A phenylalanine on a loop near the start of the target, an HTH cro/C1-type domain-containing protein, is the landmark of this binding site. The binder is an antibody Fv whose heavy chain (HC) gathers its binding loops, the CDRs, around that residue, while its light chain (LC) meets the surface nearby.

Target sequence: MNMFNPPHPGEFIKEVFLEPYGISYRTVAAKLKVSPSTFQRLIKQQSNVTPEMALRLSKTLGRSPESWLIMQDNYNLWQAKQNLNIDEVEKLAIPV

Starting binder: VH: QVQLQQSGPRLVRPSQTLSLTCAISGDSITNSSVGWSWIRQSPSRGLEWLGRTAYDGIWYNKYAVSVESRITVNPDTSRNQFTLQLNSVTPEDTALYYCARIENGSRWGVHFDYWGQGTLVTVSS VL: QSALTQPASVSGSPGQSITISCTGTSSDVGLIGDVHWYQQHPDKAPKVLLYEDKNRPSGVSSRFSGSKSGNTASLTISGLQAEDQADYHCQSQGKSRREVFGGGTKLTVL

Modelled complex:
């Protein structure tokens, strides 16, 4: 199921959980059991959600771990499309 | 077929809150593949996106920087509709207001595929 | 104040081809963006004409085509007809997932 306009997970966390309620990075990092700098890099979109972080996010903020990973993958795919000339990539011819 | 039907007052006094409603038929406001937006149009600024709400187990919103301190877009799942609330209006908020559905394209580009009929709102004493 | 620049007006005669440009910055049209086009007749809501630079929704004539080069997207209308007289708007998604429109182009069919 395709989420409408999936953001980087860090942007989503900021928009849904931090800004509306005035919750600090440090508060969420403490619940996640990660360093504030680790969480801050995610919020600044400078790191990817790993499987371990997806499990932590799922416990602390909700949603499935898969939902967090899919959001990250969709963001990364969008970025890759910006820099790749896909037309120069060739199909492998498979003999019949 | 998806249809968007707008309602709300056409005259609002300065400093009051502009409130418009968009009723959805042919789709659900909780359709997680789309978002629900407000856009306005004036001769001086053309089309201007104001904000949207979207649902994926929880509501997530985005607003234009120019109005983010004054705007709220509220879903109402029981009536299958969403509202625009724009606080502290001035005559510069006079415009033709549209609601619109916004969807992903094949490459995650997003575009407005269904629009309401438009509501001309005048902000004047 | 739009982030995207369109000519204010364009004109053409029936049967001709015309092109409407939409120019952004490197960050919203060039490397990043998909550009969408809307047709708006007087007193009507806009209607999506092209999405993702060049894709036509069902029911849109093949006379409408799109292209993009660098930071400029183009809408081309071939075989111009009187009913093509309308306003045309481009749109992309800017930074932080905020939508931006061009200033609009009024097409006059002579």

However plausible they look, all structures and binding effects here are computed, not measured. Numbering runs sequentially along each chain and follows no antibody scheme. Binder residues are marked HC or LC, and each candidate is compared with the incumbent, the best design so far.

## Candidate 1: HC Glu103 to Gly

The binder bearing HC Glu103 to Gly is predicted to hold the target less well than the incumbent. This CDR-H3 glutamate only grazes target Phe4, so direct contact hardly explains the loss. The variant has no reliable pose, and glycine may loosen a loop whose neighboring residues pack against Phe4. The starting design remains the incumbent.

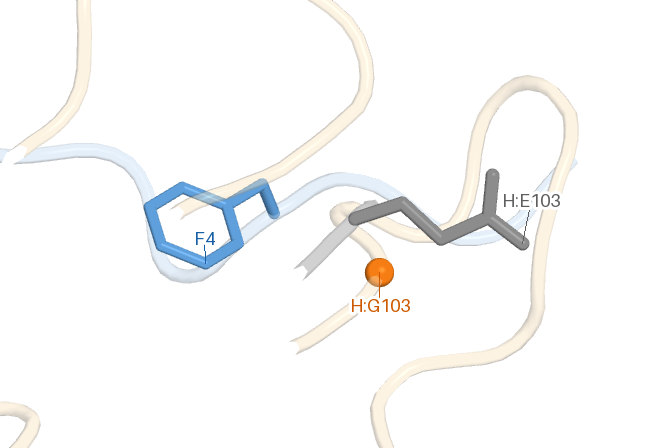
HC Glu103 to Gly beside target Phe4, with the old side chain gray, the new one orange and target residues blue. These views use one predicted model apiece and draw its polar contacts as dashes; the text follows the consensus of the predictions, so the two can differ.

## Candidate 2: HC Ile102 to Glu

In predicted binding, the HC Ile102 to Glu variant falls far short of the incumbent. The isoleucine, also in CDR-H3, rests against target Phe4, whereas the glutamate cannot be placed with confidence. Burying a carboxylate beside a nonpolar ring would probably strip it of water without offering a partner.

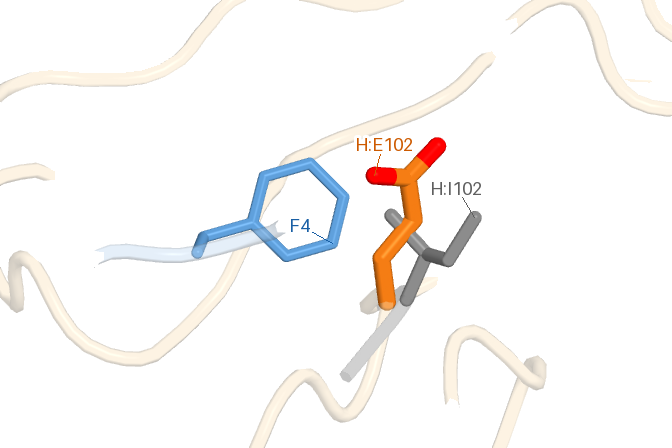
HC Ile102 to Glu, overlaid on the earlier pose, near target Phe4.

## Candidate 3: HC Tyr60 to Val

Note that HC Tyr60 to Val is expected to weaken the complex greatly. In CDR-H2, the tyrosine lies against target Met3 and Phe12 and hydrogen-bonds to the Phe4 backbone. Valine's placement is uncertain, but it has no hydroxyl and is probably too short to cover that surface.

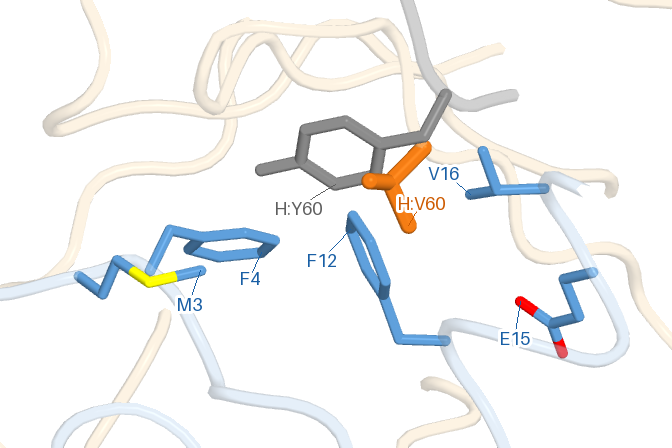
HC Tyr60 to Val among target Met3, Phe4, Phe12, Glu15 and Val16.

## Candidate 4: HC Trp108 to Leu

Once HC Trp108 to Leu is introduced, the modelled binding is about as tight as the incumbent's. The CDR-H3 tryptophan touches target Asn2, Pro6, Asn74 and Trp78, while leucine keeps only Trp78. Hydrophobic packing on Trp78 may therefore supply much of this position's value. With no clear gain, the incumbent keeps its tryptophan.

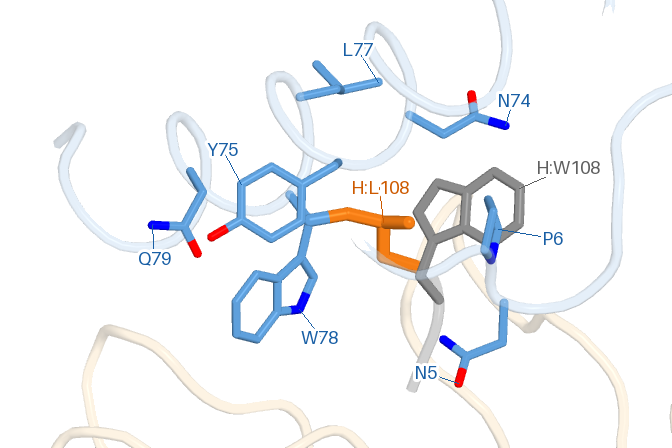
HC Trp108 to Leu near target Pro6, Asn74, Leu77 and Trp78.

## Candidate 5: HC Asn104 to Tyr

The binder bearing HC Asn104 to Tyr is computed to grip the target far worse than the incumbent. This CDR-H3 asparagine hydrogen-bonds to the backbone of target Met3 and Asn5 while leaning on Phe4. No dependable pose emerges for tyrosine, whose bulk likely prevents such a close approach to the main chain.

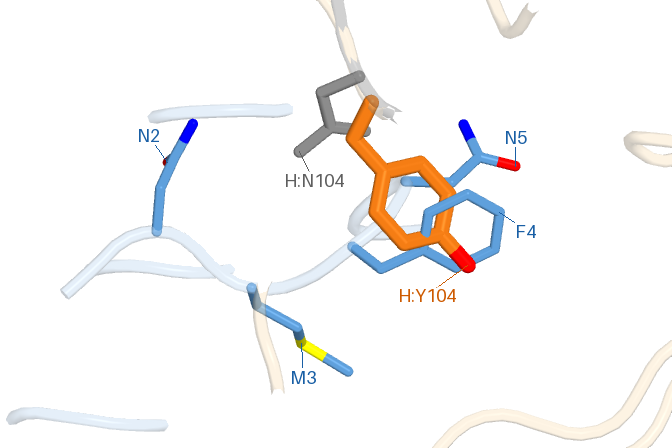
HC Asn104 to Tyr, overlaid on the earlier pose, along target Asn2 through Asn5.

## Candidate 6: HC Tyr60 to Phe

The HC Tyr60 to Phe variant underperforms the incumbent in predicted binding. Phenylalanine retains a ring that could meet target Met3 and Phe12, but lacks the hydroxyl that bonds to the Phe4 backbone. Although its pose is unresolved, the milder loss than with valine suggests that both ring and hydroxyl contribute.

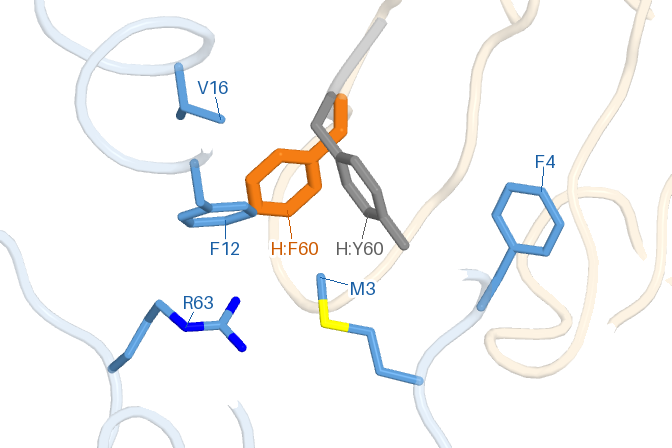
HC Tyr60 to Phe, overlaid on the earlier pose, near target Met3, Phe4 and Phe12.

## Candidate 7: HC Ile102 to Asn

HC Ile102 to Asn is expected to leave the complex much weaker. Isoleucine's packing against target Phe4 gives way to no well-defined arrangement. Asparagine is neutral and similar in size, so this result and the glutamate result together point to lost hydrophobic surface, beyond any effect of charge.

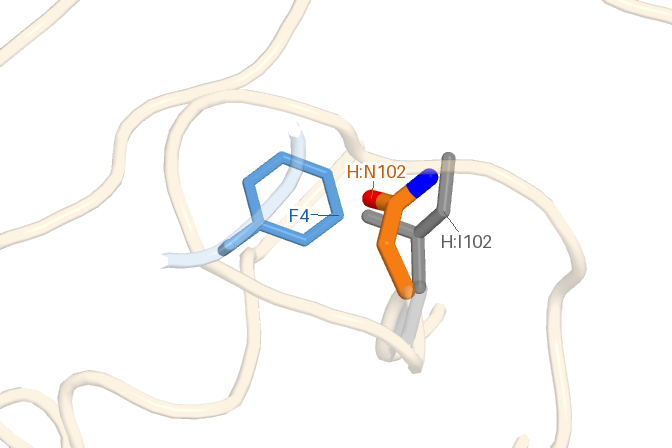
HC Ile102 to Asn, overlaid on the earlier pose, beside target Phe4.

## Candidate 8: HC Ser33 to Asp

Once HC Ser33 to Asp is introduced, the antibody is predicted to become a far weaker binder. The CDR-H1 serine hydrogen-bonds to the backbone of target Asn2, while aspartate's contacts remain unknown. A hydroxyl can donate a hydrogen bond and a carboxylate cannot, which may make aspartate a poor neighbor for backbone carbonyls.

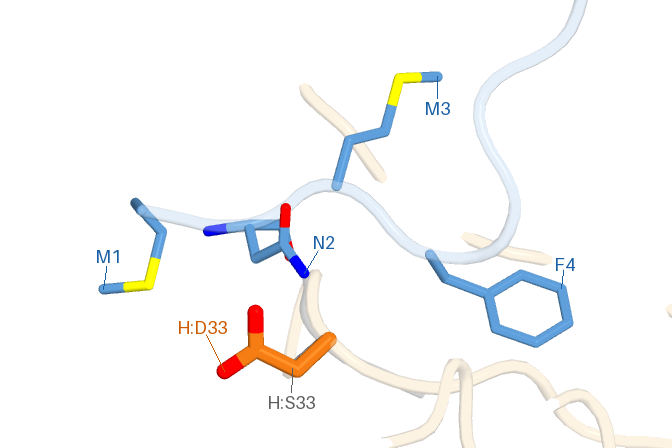
HC Ser33 to Asp, overlaid on the earlier pose, along target Met1 through Phe4.

## Candidate 9: HC Asp56 to Ser

The binder bearing HC Asp56 to Ser is predicted to stick far less well than the incumbent. This CDR-H2 aspartate touches target Met3 and engages Arg63 through a salt bridge and a hydrogen bond from its own backbone. Serine yields no trustworthy pose. It plausibly gives up the charge pairing while being too small to compensate through packing.

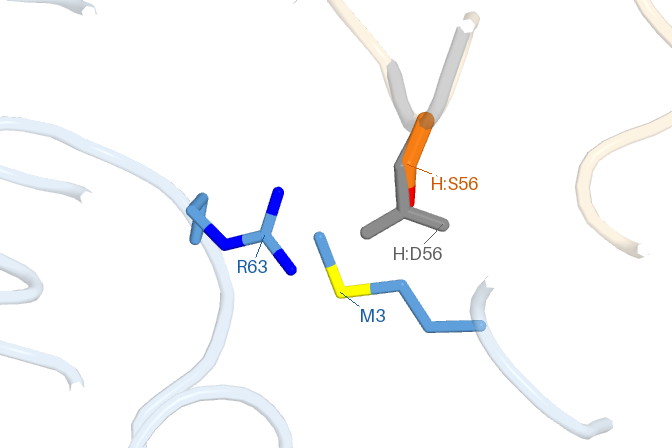
HC Asp56 to Ser, overlaid on the earlier pose, near target Met3 and Arg63.

## Candidate 10: LC Arg97 to His

The LC Arg97 to His variant trails the incumbent by a wide margin in computed binding. From CDR-L3, arginine lies against target Pro7 and Glu11 and forms salt bridges with Glu11 and Glu15. Histidine's position is unclear, but being shorter and mostly neutral, it probably cannot complement this acidic stretch of helix.

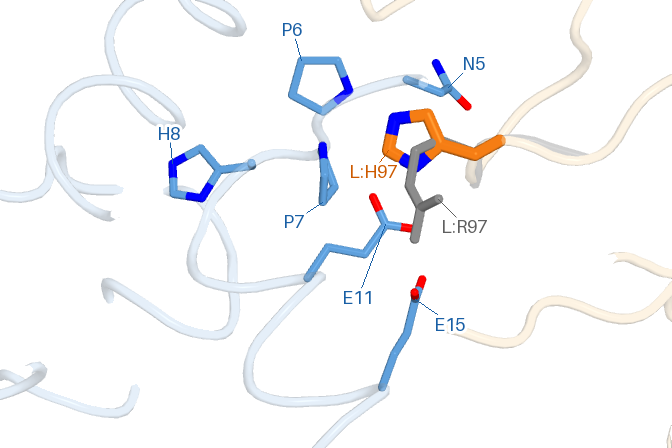
LC Arg97 to His, overlaid on the earlier pose, near target Pro7, Glu11 and Glu15.

## Candidate 11: HC Ser32 to Ile

Note that HC Ser32 to Ile is expected to destabilize the complex severely. This CDR-H1 serine hydrogen-bonds to target Phe4, backbone to backbone. Isoleucine could in principle do the same, yet it has no convincing pose. Its branched side chain may crowd the site or shift the main chain out of alignment.

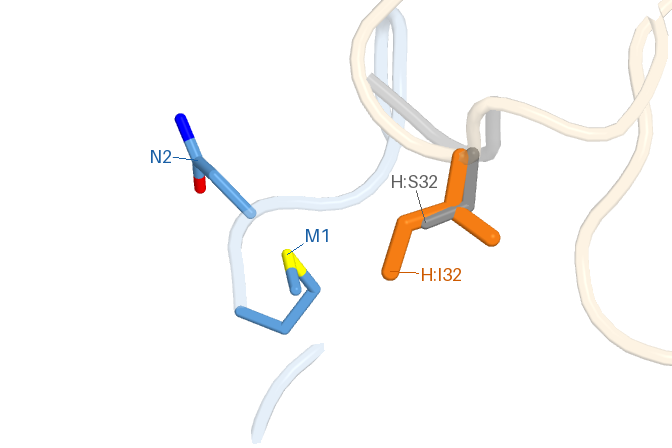
HC Ser32 to Ile, overlaid on the earlier pose, beside target Met1 and Asn2.

## Candidate 12: HC Trp108 to Tyr

With HC Trp108 to Tyr in place, predicted binding becomes far weaker. Tryptophan spans target Asn2, Pro6, Asn74 and Trp78, whereas tyrosine finds no clear placement. Since leucine is tolerated, aromatic character seems not to be the requirement. Tyrosine's polar tip or its shape may fit this patch poorly.

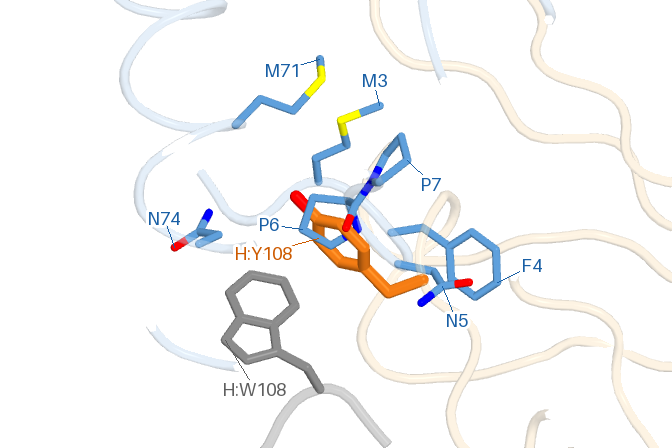
HC Trp108 to Tyr, overlaid on the earlier pose, near target Pro6, Met71 and Asn74.

## Candidate 13: HC Val110 to Tyr

The binder bearing HC Val110 to Tyr is modelled as holding the target less firmly than the incumbent. The compact CDR-H3 valine nestles against target Phe4 and Asn5. Tyrosine's contacts are uncertain, and its ring may need more room than this spot offers.

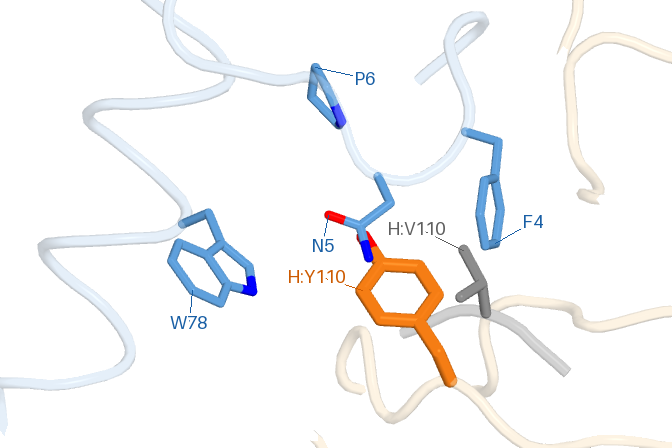
HC Val110 to Tyr among target Phe4, Asn5, Pro6 and Trp78.

## Candidate 14: HC Arg52 to Lys

The HC Arg52 to Lys variant's predicted binding falls below the incumbent's. This CDR-H2 arginine rests on target Phe4 and hydrogen-bonds to Asn5. Lysine keeps the charge but gives no reliable pose, suggesting that arginine's flat, hydrogen-bonding guanidinium group matters here.

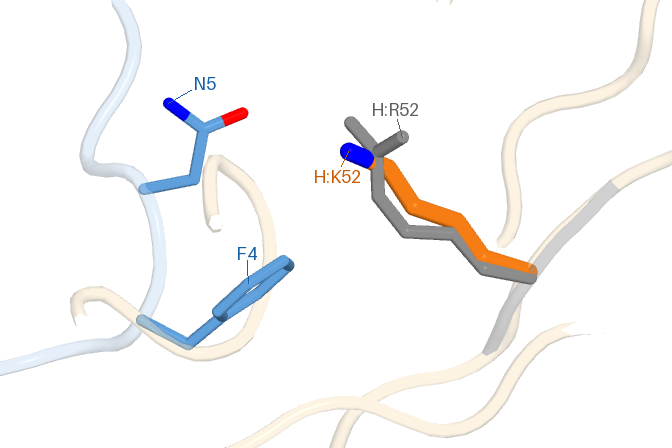
HC Arg52 to Lys, overlaid on the earlier pose, beside target Phe4 and Asn5.

## Candidate 15: HC Asp56 to Met

HC Asp56 to Met is expected to strengthen the complex. Methionine gives up aspartate's contact with target Met3 and its salt bridge with Arg63, but keeps the backbone hydrogen bond and packs against Phe4, Pro7 and Phe12. Unlike serine, it appears to repay the lost charge pairing with hydrophobic contact.

The neighbors adjust too. HC Tyr60 leaves target Met3 and the Phe4 backbone to pack against Pro7 and Glu15, hydrogen-bonding to the latter, and LC Arg97 loses its salt bridge with Glu15. This candidate becomes the incumbent.

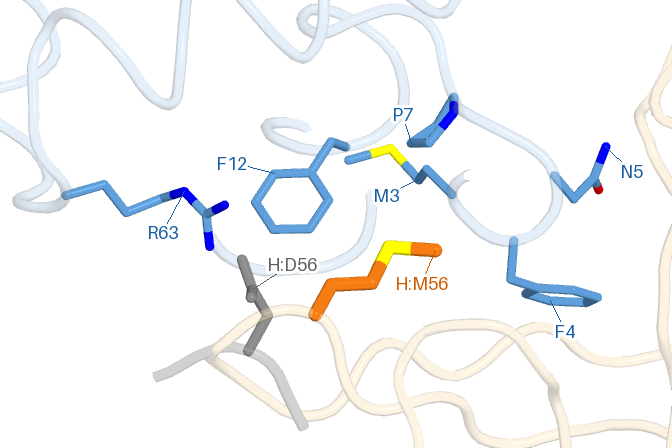
HC Asp56 to Met among target Met3, Phe4, Pro7, Phe12 and Arg63.

## Candidate 16: HC Ile102 to Thr

Once HC Ile102 to Thr is added to the new incumbent, computed binding becomes much weaker. Threonine is branched like isoleucine, but smaller and more polar, and no firm pose supports continued packing on target Phe4. As with glutamate and asparagine, the likely cost is lost nonpolar contact. Isoleucine stays.

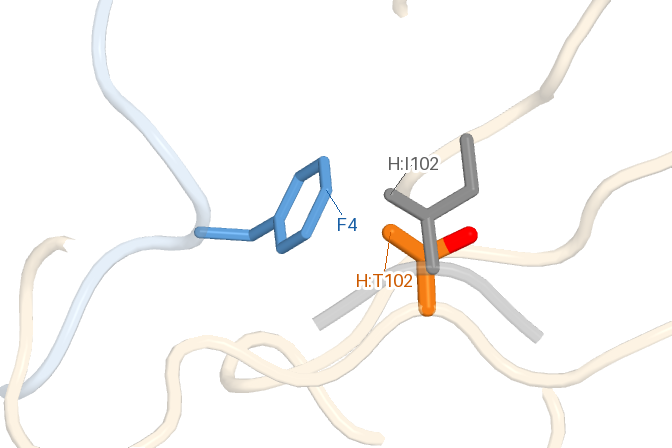
HC Ile102 to Thr beside target Phe4.

## Candidate 17: HC Ala54 to Ser

The binder bearing HC Ala54 to Ser is predicted to stick to the target better than the incumbent. At this CDR-H2 position both residues sit against target Phe4, and the only contact change is that HC Met56 no longer touches Phe4. The contacts do not explain the gain. The replacement is carried forward alongside HC Met56.

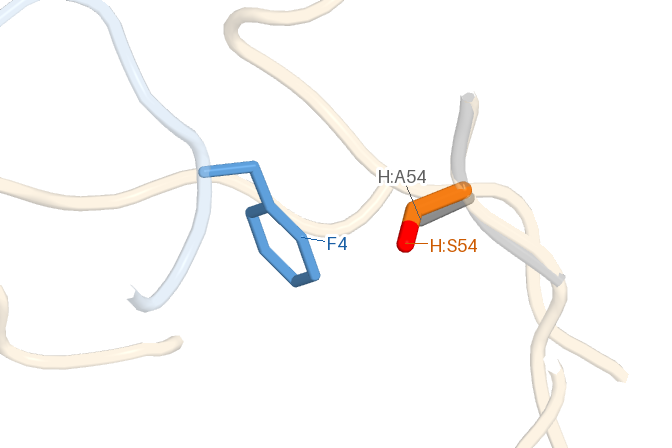
HC Ala54 to Ser beside target Phe4.

## Candidate 18: LC Asp34 to Asn

The LC Asp34 to Asn variant outperforms the incumbent in predicted binding. The CDR-L1 aspartate merely brushes target Gln82, and asparagine makes no lasting target contact. Nearby, however, LC Leu31 and LC Ile32 now pack against Gln82, and LC Ile32 bonds to it backbone to backbone, while the HC Arg107 backbone loses its hydrogen bond to Gln82. Removing the charge may let CDR-L1 settle closer to the target. This candidate becomes the incumbent.

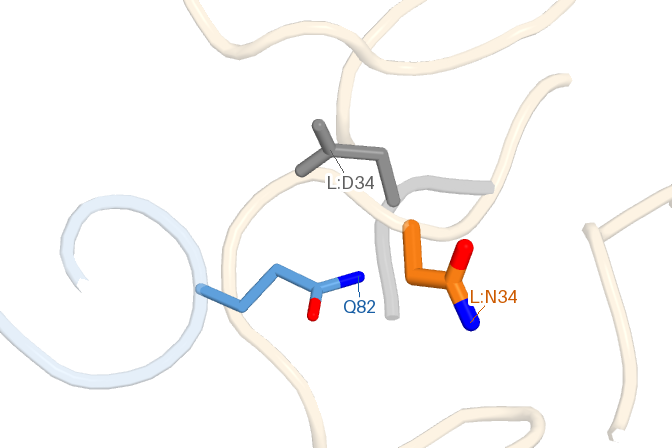
LC Asp34 to Asn near target Gln82.

## The resulting design

The best design overall combines HC Asp56 to Met, HC Ala54 to Ser and LC Asp34 to Asn. It is predicted to bind far better than the start, with a confidently modelled interface.

Final binder: VH: QVQLQQSGPRLVRPSQTLSLTCAISGDSITNSSVGWSWIRQSPSRGLEWLGRTSYMGIWYNKYAVSVESRITVNPDTSRNQFTLQLNSVTPEDTALYYCARIENGSRWGVHFDYWGQGTLVTVSS VL: QSALTQPASVSGSPGQSITISCTGTSSDVGLIGNVHWYQQHPDKAPKVLLYEDKNRPSGVSSRFSGSKSGNTASLTISGLQAEDQADYHCQSQGKSRREVFGGGTKLTVL

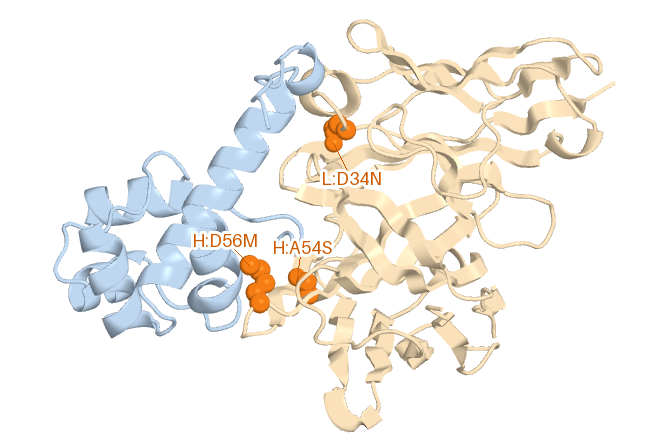
The whole final complex, with the target pale blue, the binder pale orange and side chains that differ from the start as orange spheres.

## What this target wants

The predictions favor a close fit around target Phe4 and Asn5: hydrophobic HC Ile102, compact HC Val110, arginine at HC 52, and serine over alanine at HC 54. Small polar residues, HC Ser32, Ser33 and Asn104, suit the backbone of that same target loop.

Against target Pro7 and Phe12, they favor methionine at HC 56 and tyrosine, hydroxyl included, at HC 60. Positive side chains complement the acidic helix, with HC Lys62 pairing with target Glu11 and Glu15, and LC Arg97 with Glu11. Tryptophan or leucine at HC 108 suits target Trp78, and neutral asparagine at LC 34 accompanies closer contact with target Gln82.

The predictions argue against polar residues at HC 102, glycine at HC 103, aspartate at HC 33, serine at HC 56, histidine at LC 97, and added bulk at HC 32, 104 or 110. Even conservative-looking replacements deserve caution, since lysine at HC 52, phenylalanine at HC 60 and tyrosine at HC 108 all reduce predicted binding.